The target, a bacterial addiction module antidote protein of the HigA family: MRLPTHRAPTSPGEMLKEEFLEPFELTQAELSRRMRVTPRVVNEICQGKRAITPRTAILLSDVLGTQPDFWLHCRLKWDLWHEYKRMKRKIA

The starting binder, a nanobody: EVQLVESGGGLVQAGESLRLSCAASGSVSDGEGMGWYRQPPGKQREGVAAITSGGRALYAESVKGRFAISKANAKNTVYLQMNSLRPEDTAVYYCKVNAPPDPYWGQGTQVTVSS

The two are predicted to dock like this:
Amino acid sequence: MRLPTHRAPTSPGEMLKEEFLEPFELTQAELSRRMRVTPRVVNEICQGKRAITPRTAILLSDVLGTQPDFWLHCRLKWDLWHEYKRMKRKIA
Amino acid sequence: EVQLVESGGGLVQAGESLRLSCAASGSVSDGEGMGWYRQPPGKQREGVAAITSGGRALYAESVKGRFAISKANAKNTVYLQMNSLRPEDTAVYYCKVNAPPDPYWGQGTQVTVSS
């Protein structure tokens, strides 16, 4: 997978909402219950206010049918794109 | 690259069963999460089921108890057993592999359930 050159990649929160929660009609409250975390954790991930950690990547994956590295790569791609942009460097 | 080969779609009568399969090949680990989504006529794509290599499954509420997802990890193949089919199950069914950093989608297979 290559970094987009001119537009941001899908954020982890956007991926969670649009590819998993909405299509499965799974509420943030229900996801948090299945993960055994507070609803605040899920809400903040969806809003982009909380980074996905290895722990939450594992918990998400147990519920959503993913491997944890899927989420960590989403975060990596998002963070790297924004850091390149912030540093005013050419995105390869 | 990742290639997804779907099979098993077709036309059936209400109450009948179908089994879909989807094999992933190429640059994909044998433990990747896989799933099925569907797009009914004139509607947005919706989730159907997803499964990890460990066998944990997520189902849409509308299919619980009628559909069963399973995965043969060594073959990177996901199956969807669809029982007690209803006309509202009519859709193009898409296989998905949740491979980092972005998911891969199959071309889709048509399932049509007539009353």
């Amino acid at each position: 997978m290559r970094l987009p050159t001119h537009r941001a990649p899908t954020s982890p929160g956007e991926m969670l909402k649009e590819e998993f929660l909405e299509p499965f009609e799974l509420t943030q409250a229900e996801l948090s219950r299945r993960m055994r975390v507070t609803p605040r954790v899920v809400n903040e991930i969806c809003q982009g206010k909380r980074a996905i950690t290895p722990r939450t990547a594992i918990l998400l994956s147990d519920v959503l049918g993913t491997q944890p590295d899927f989420w960590l790569h989403c975060r990596l791609k998002w963070d790297l794109w924004h850091e390149y942009k912030r540093m005013k460097r050419k995105i390869a | 690259e990742v290639q997804l080969v779907e099979s098993g779609g077709g036309l059936v009568q209400a109450g009948e069963s179908l089994r879909l399969s989807c094999a992933a090949s190429g640059s994909v680990s044998d433990g990747e999460g896989m799933g099925w989504y569907r797009q009914p006529p004139g509607k947005q794509r919706e989730g159907v089921a997803a499964i990890t290599s460990g066998g944990r499954a997520l189902y849409a509420e509308s299919v619980k108890g009628r559909f069963a997802i399973s995965k043969a990890n060594a073959k990177n193949t996901v199956y969807l057993q669809m029982n007690s089919l209803r006309p509202e199950d009519t859709a193009v069914y898409y296989c998905k592999v949740n491979a980092p950093p972005d998911p891969y989608w199959g071309q889709g297979t048509q399932v049509t359930v007539s009353s």

The site is mostly helical. It includes a hydrophobic patch around the target's F20, P23, F24 and L64, the acidic E19, a loop from G65 to Q67, and a helix presenting F70, H73, C74 and K77. The nanobody's framework meets E19, P23 and F24, its CDR1 and CDR2 approach the loop, and CDR3 lies along the F70 helix. Residues are numbered sequentially along each chain, without an antibody numbering scheme.

Every structure and binding effect here is a model's prediction, and none has been measured. Each mutant is compared with the working design, the best one so far.

## Mutant 1: L58I and P100F

Where L58I and P100F are made, the binder's predicted affinity drops sharply. In the starting design, CDR2's L58 rests on the target's F24 and L64, and CDR3's P100 on its D69, F70 and H73. The mutant has no reliable pose, so we can't tell whether the branched isoleucine or the bulky phenylalanine is responsible. Neither is kept.

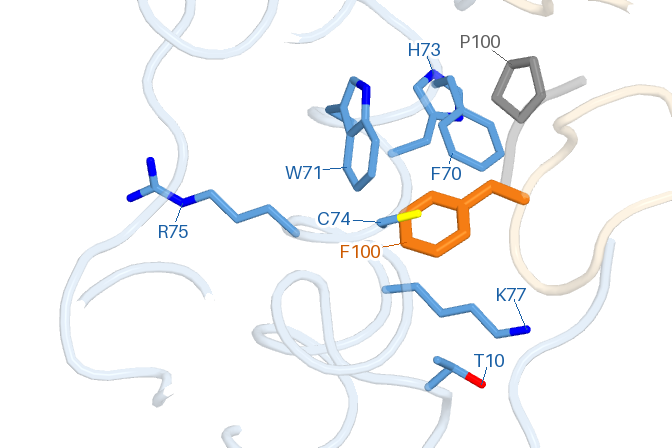
P100F near the target's F70, H73 and C74, with the old side chain in gray, the new one in orange and target residues in blue. Each close-up shows one of several predicted models, with close polar atoms joined by dashes; the description keeps to bonds found in a majority of the models.

## Mutant 2: N98R and P100Y

This time CDR3 is modified through N98R and P100Y, and computed affinity falls a long way. The original N98 sits against the target's F20, T66 and F70 and hydrogen bonds to the backbone of its G65. Two larger side chains may crowd this area, but there is no dependable structure to check. Both are dropped.

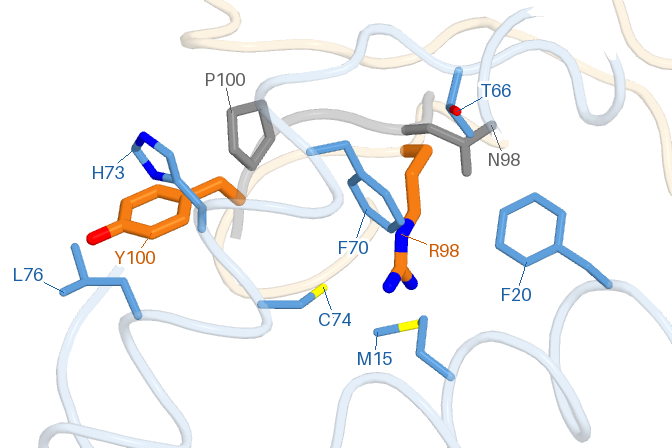
N98R and P100Y among the target's F20, T66, F70 and H73.

## Mutant 3: T52I and Y59I

The grip of the T52I and Y59I variant is predicted to loosen greatly. In CDR2, T52 lies against the target's G65 and T66, while Y59 only brushes its F24. The closer contact makes position 52 the likelier suspect, though the model finds no convincing placement for the mutant. The starting design stays.

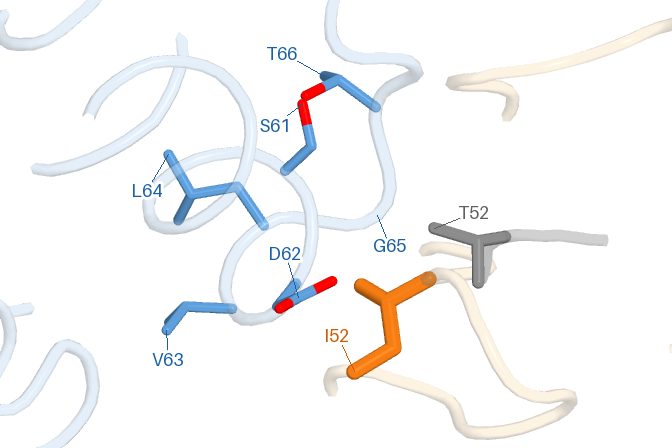
T52I beside the target's stretch from S61 to T66.

## Mutant 4: P100G

With P100G alone, modelled affinity plunges, and the change is discarded. Glycine removes the ring that lay on the target's D69, F70 and H73 and makes CDR3 more flexible. Either effect could explain why the mutant settles into no clear pose.

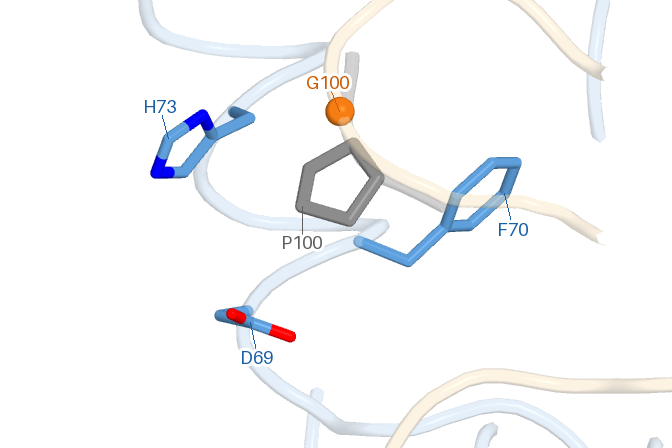
P100G next to the target's D69, F70 and H73.

## Mutant 5: P103L

The next change is P103L, and predicted affinity rises. The CDR3 proline touched the target's M15 and F70, and leucine keeps both while also reaching E19. Its longer hydrocarbon side chain probably covers this largely nonpolar spot better. Nearby, the binder's P101 gains contact with the target's C74.

Elsewhere, the binder's E32 is no longer close to the like-charged target D69, although K96 loses its salt bridge to the target's E19 and N98 leaves the target's F20. This mutant becomes the working design.

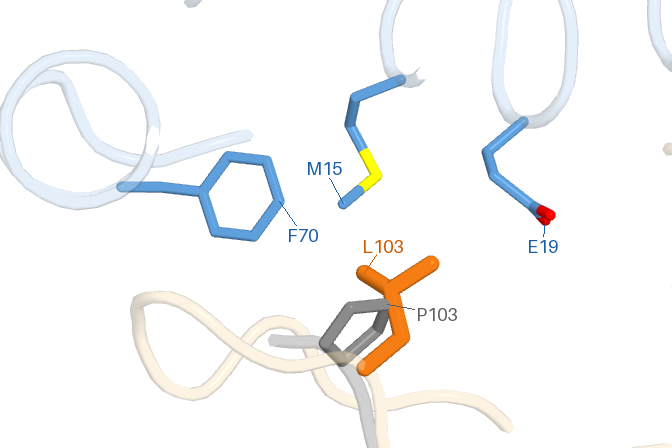
P103L with the target's M15, E19 and F70.

## Mutant 6: I51H and K96Y

With I51H and K96Y, the variant's modelled hold on the target is far weaker. I51 in CDR2 only grazes the target's G65, and K96 in CDR3 now only grazes its E19 and F20. Such light contacts don't explain the loss, and no trustworthy pose emerges. Both changes are set aside.

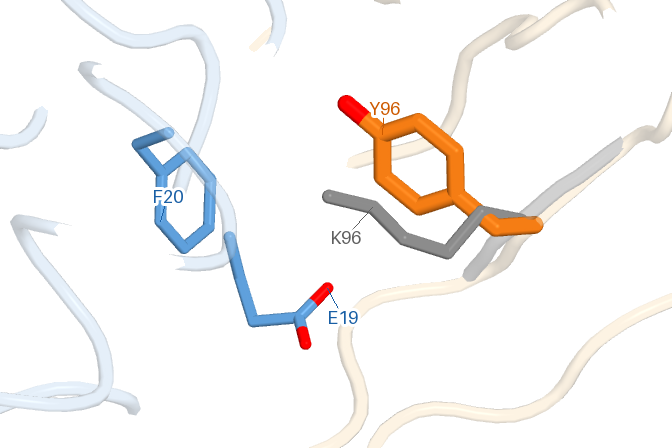
K96Y near the target's E19 and F20.

## Mutant 7: G33A and P100I

Where G33A and P100I are combined, expected affinity falls steeply. CDR1's G33 skims the target's G65 to Q67 loop, where even a methyl group might be awkward, and isoleucine replaces the proline lying on the F70 helix. The mutant can't be placed with confidence, and neither change is retained.

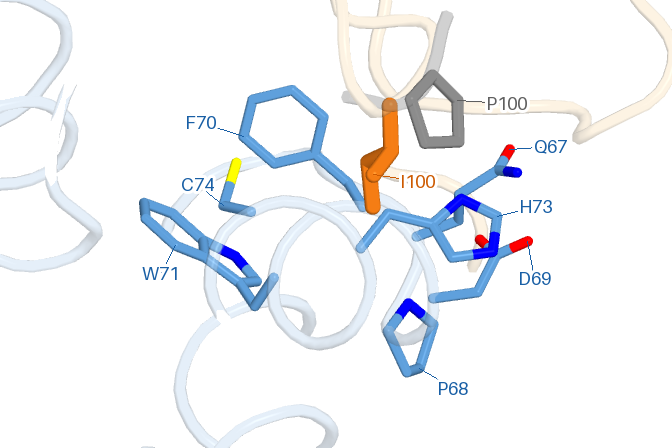
P100I by the target's D69, F70 and H73.

## Mutant 8: P100I

Here the binder carries P100I by itself, and computed affinity again falls heavily. Isoleucine still touches the target's D69 and H73 but misses F70, and the neighboring P101 comes away from the target's C74 and K77. A side chain that branches close to the backbone may reshape the tip of CDR3. The change is rejected, and it could account for the previous result without any help from G33A.

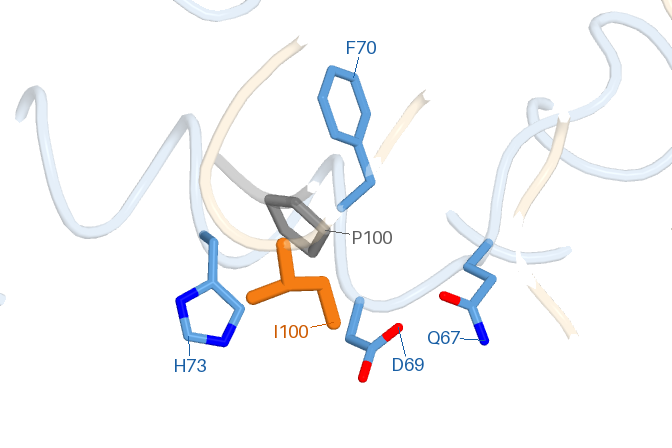
P100I with the target's Q67, D69, F70 and H73.

## Mutant 9: G33L

The G33L variant's predicted grip slackens dramatically. Glycine sat beside the target's G65 to Q67 loop, whereas leucine lands on its E19 and F20 as the whole binder shifts. New contacts form, including the binder's E32 on the target's F70. But framework Y37 loses the target's E19 backbone and F24, and framework R45 loses its salt bridge to E19. There seems to be no room for leucine in the original arrangement, so glycine stays.

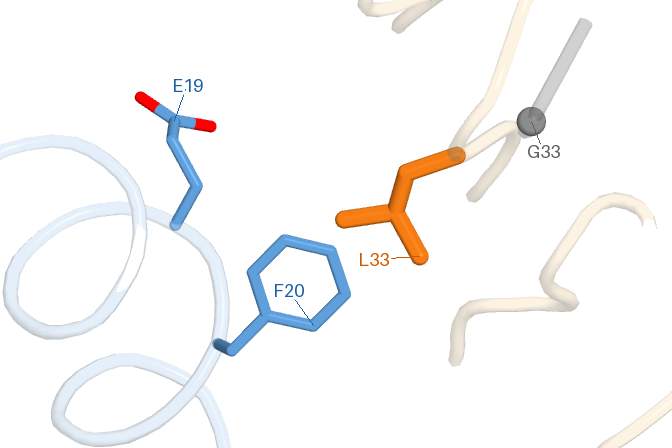
G33L with the target's E19 and F20.

## Mutant 10: P100N and L103W

When P100N and L103W are made, predicted affinity sinks a long way. The binder moves, and N100 leaves the F70 helix to hydrogen bond with the target's T10 and touch its M15. W103 hydrogen bonds to the target's E19 but gives up leucine's contacts with M15 and F70. The binder's K96 regains its salt bridge to E19, while Y37 and R45 lose their bonds to it. The new polar contacts apparently can't make up for the displacement, and both changes are dropped.

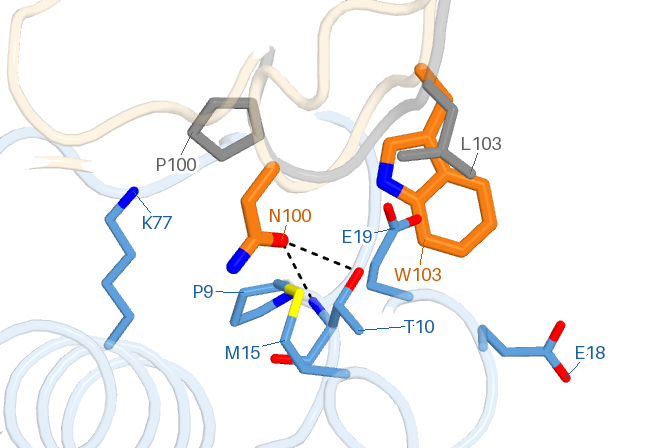
P100N and L103W near the target's T10, M15 and E19.

## Mutant 11: T52I

Now T52I is the only change, and modelled affinity falls drastically, with no credible pose. Isoleucine replaces threonine's hydroxyl with a larger nonpolar group next to the target's G65 and T66. That plausibly suits a loop with exposed polar backbone poorly. The working design keeps its threonine.

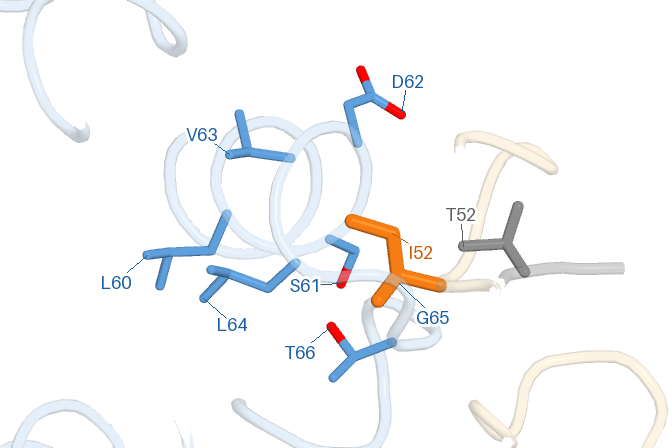
T52I alongside the target's L64, G65 and T66.

## Mutant 12: S29D and G31L

The computed grip of the S29D and G31L variant loosens severely. Both original CDR1 residues make only glancing contact with the target's Q67. The mutant yields no reliable structure, so the contacts leave this result unexplained. Neither change goes forward.

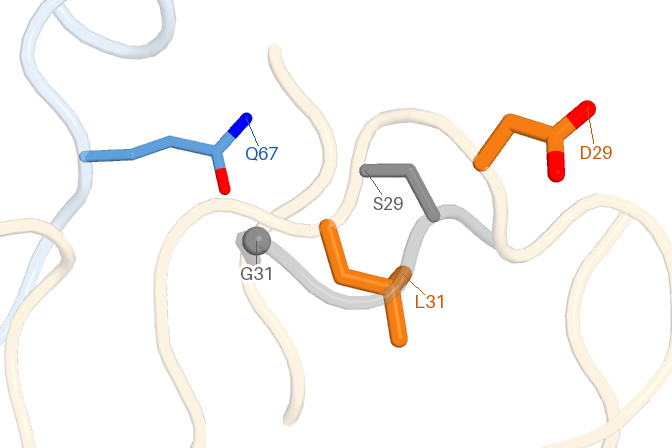
S29D and G31L near the target's Q67.

## Mutant 13: T52N and P101A

Where T52N and P101A are made, predicted affinity climbs. Asparagine keeps threonine's contact with the target's G65 and T66 and adds hydrogen bonds to the backbone of its S61 and T66. An amide can both donate and accept such bonds, which would suit this loop better than isoleucine does. In CDR3, A101 touches the target's H73, C74 and K77 just as proline did.

The binder's E61 also gains a salt bridge to the target's R34. On the other hand, its E32 is back near the target's D69, and P100 loses the target's F70. The asparagine offers an appealing explanation, but neither change is tested alone. Both join the working design.

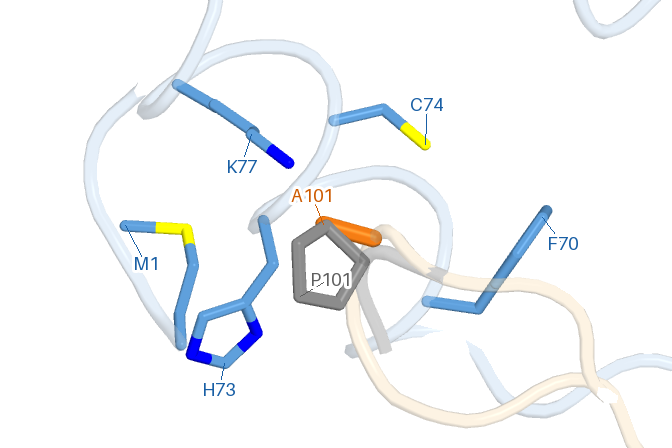
P101A against the target's H73, C74 and K77.

## Mutant 14: I51Y and A57I

CDR2 is next modified through I51Y and A57I, and expected affinity tumbles. The old residues only brushed the target's G65 and V63, and the larger ones make no lasting contact with it. The binder shifts, again breaking the bonds from Y37 and R45 to the target's E19. The added bulk may act indirectly by distorting CDR2. The pair is discarded.

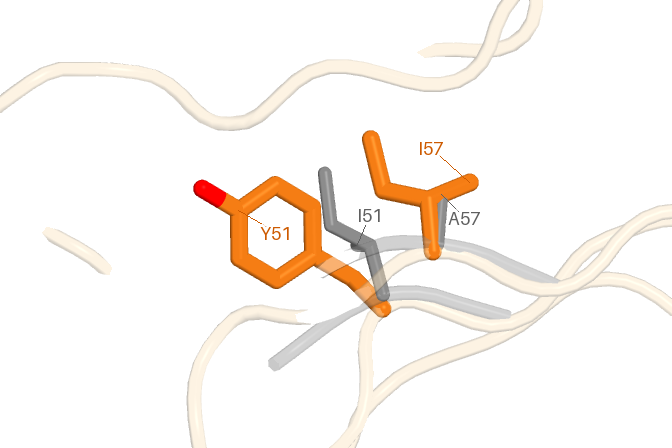
I51Y and A57I, with no target residue near enough to be shown.

## Mutant 15: G31Y and L58Y

The grip of the G31Y and L58Y variant is predicted to loosen. Position 31 loses its backbone hydrogen bond to the target's Q67, though the adjacent E32 picks one up. Y58 keeps leucine's contacts with the target's F24 and L64 and spreads onto L26 and V63. Meanwhile, the binder's N52 loses its bond to the target's S61, and D102 its salt bridge to the target's K77. Wider contact seems to come at the expense of fit elsewhere, and neither change is kept.

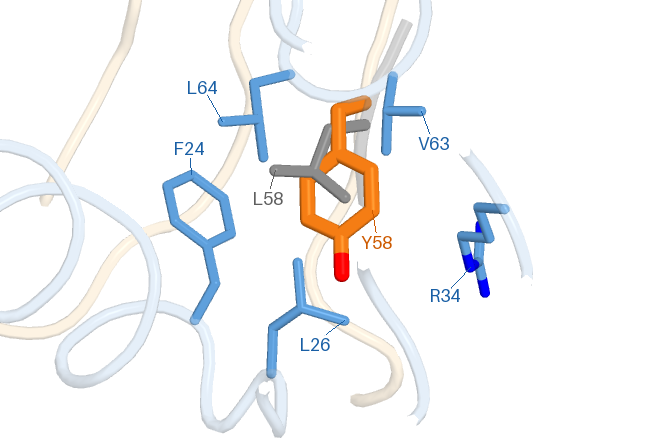
L58Y among the target's F24, L26, V63 and L64.

## Mutant 16: G31R and I51V

With G31R and I51V, modelled affinity is roughly preserved. Arginine keeps glycine's hydrogen bond to the target's Q67, which uses the binder's backbone and so needs no particular side chain. Valine, a slightly smaller version of isoleucine, grazes the target's G65 as before. The working design is unchanged.

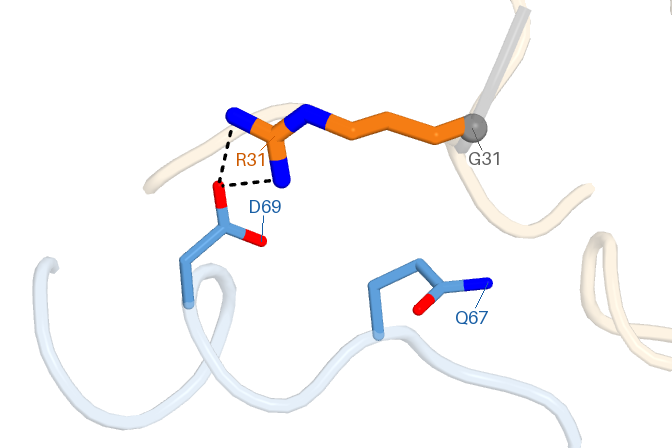
G31R near the target's Q67 and D69.

## Mutant 17: Y59S

The binder next receives Y59S, and its predicted affinity holds about steady. Tyrosine and serine both make only marginal contact with the target's F24, so the aromatic ring appears to contribute little to this interface. With no clear gain, tyrosine stays.

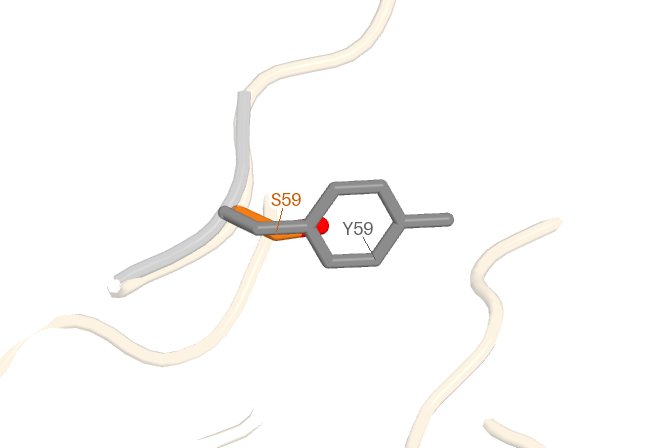
Y59S, with no target residue close enough to appear.

## Mutant 18: D102V

The D102V variant's computed grip neither tightens nor loosens appreciably. Valine gives up the CDR3 aspartate's salt bridge to the target's K77 and just brushes its F70. The binder's R56 also loses a hydrogen bond to the backbone of the target's D62. The salt bridge may be worth little because water competes for both charges. The change is not adopted.

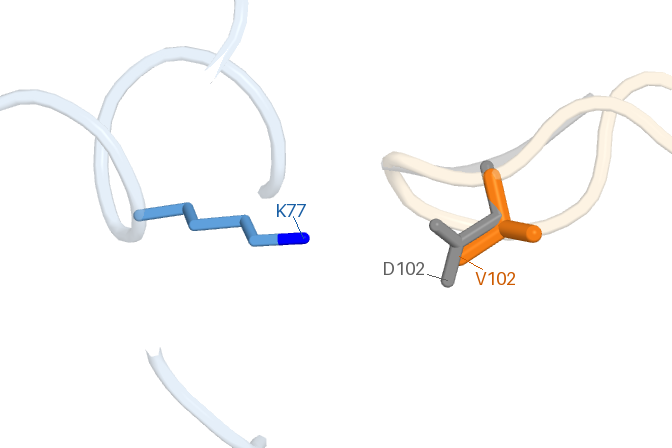
D102V and the target's K77.

## Mutant 19: A99V and P100K

Where A99V and P100K are made, predicted affinity rises. Position 99 trades a faint contact with the target's F70 for one with Q67, and lysine rests on the target's H73 as proline did. The binder's E32 is no longer near the target's D69, though its E61 loses the salt bridge to the target's R34.

Easing the repulsion between E32 and D69 may help, but the contacts don't clearly explain the gain or assign it to either change. Proline is evidently replaceable at position 100, at least in this setting, where it had already lost contact with F70. Both changes are kept.

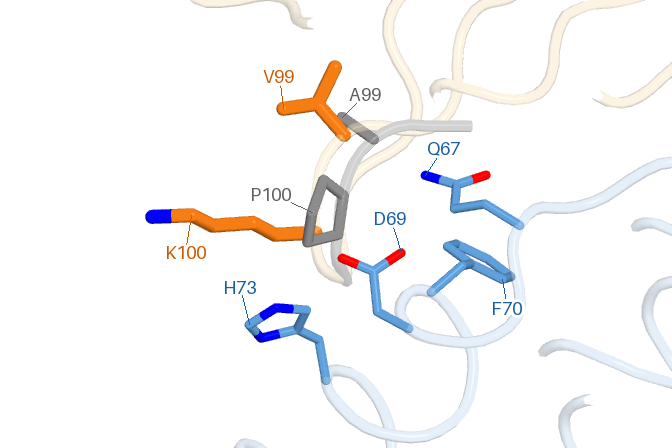
A99V and P100K near the target's Q67, D69, F70 and H73.

## What this target wants

The best design carries T52N, A99V, P100K, P101A and P103L. It is predicted to bind far better than the starting nanobody, with a confidently modelled interface.

Its sequence: EVQLVESGGGLVQAGESLRLSCAASGSVSDGEGMGWYRQPPGKQREGVAAINSGGRALYAESVKGRFAISKANAKNTVYLQMNSLRPEDTAVYYCKVNVKADLYWGQGTQVTVSS

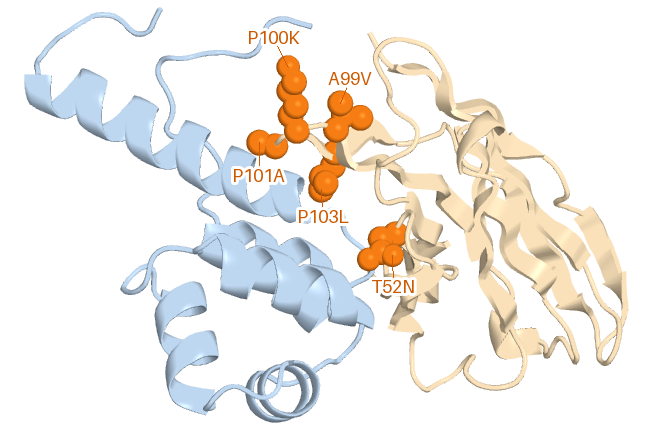
The final complex, with the target in pale blue, the binder in pale orange and side chains that differ from the start as orange spheres.

The predictions favor keeping the binder's framework anchored, with aromatic Y37 on the target's P23 and F24, and with Y37 and positively charged R45 both bonded to E19. Every mutant that shifts the pose loses those bonds to E19 and fares far worse.

Along the target's S61 to Q67 stretch, they favor hydrogen bonding, supplied by the binder's N52, R56 and the backbones of G33 and N98. Avoid isoleucine at 52 and leucine at 33. Leucine at 58 covers the target's F24 and L64, and neither mutant that replaces it helps.

In CDR3, the models favor a medium-sized hydrophobic residue at 103, with leucine covering the target's M15, E19 and F70. Alanine suffices at 101, against H73 and C74. Position 100 calls for care: glycine and isoleucine are each very costly, while lysine works alongside V99 in the later design. The ring at 59 and the charge at 102 look dispensable. Above all, the predictions argue against added bulk that wins new contacts by pulling the binder off its existing ones.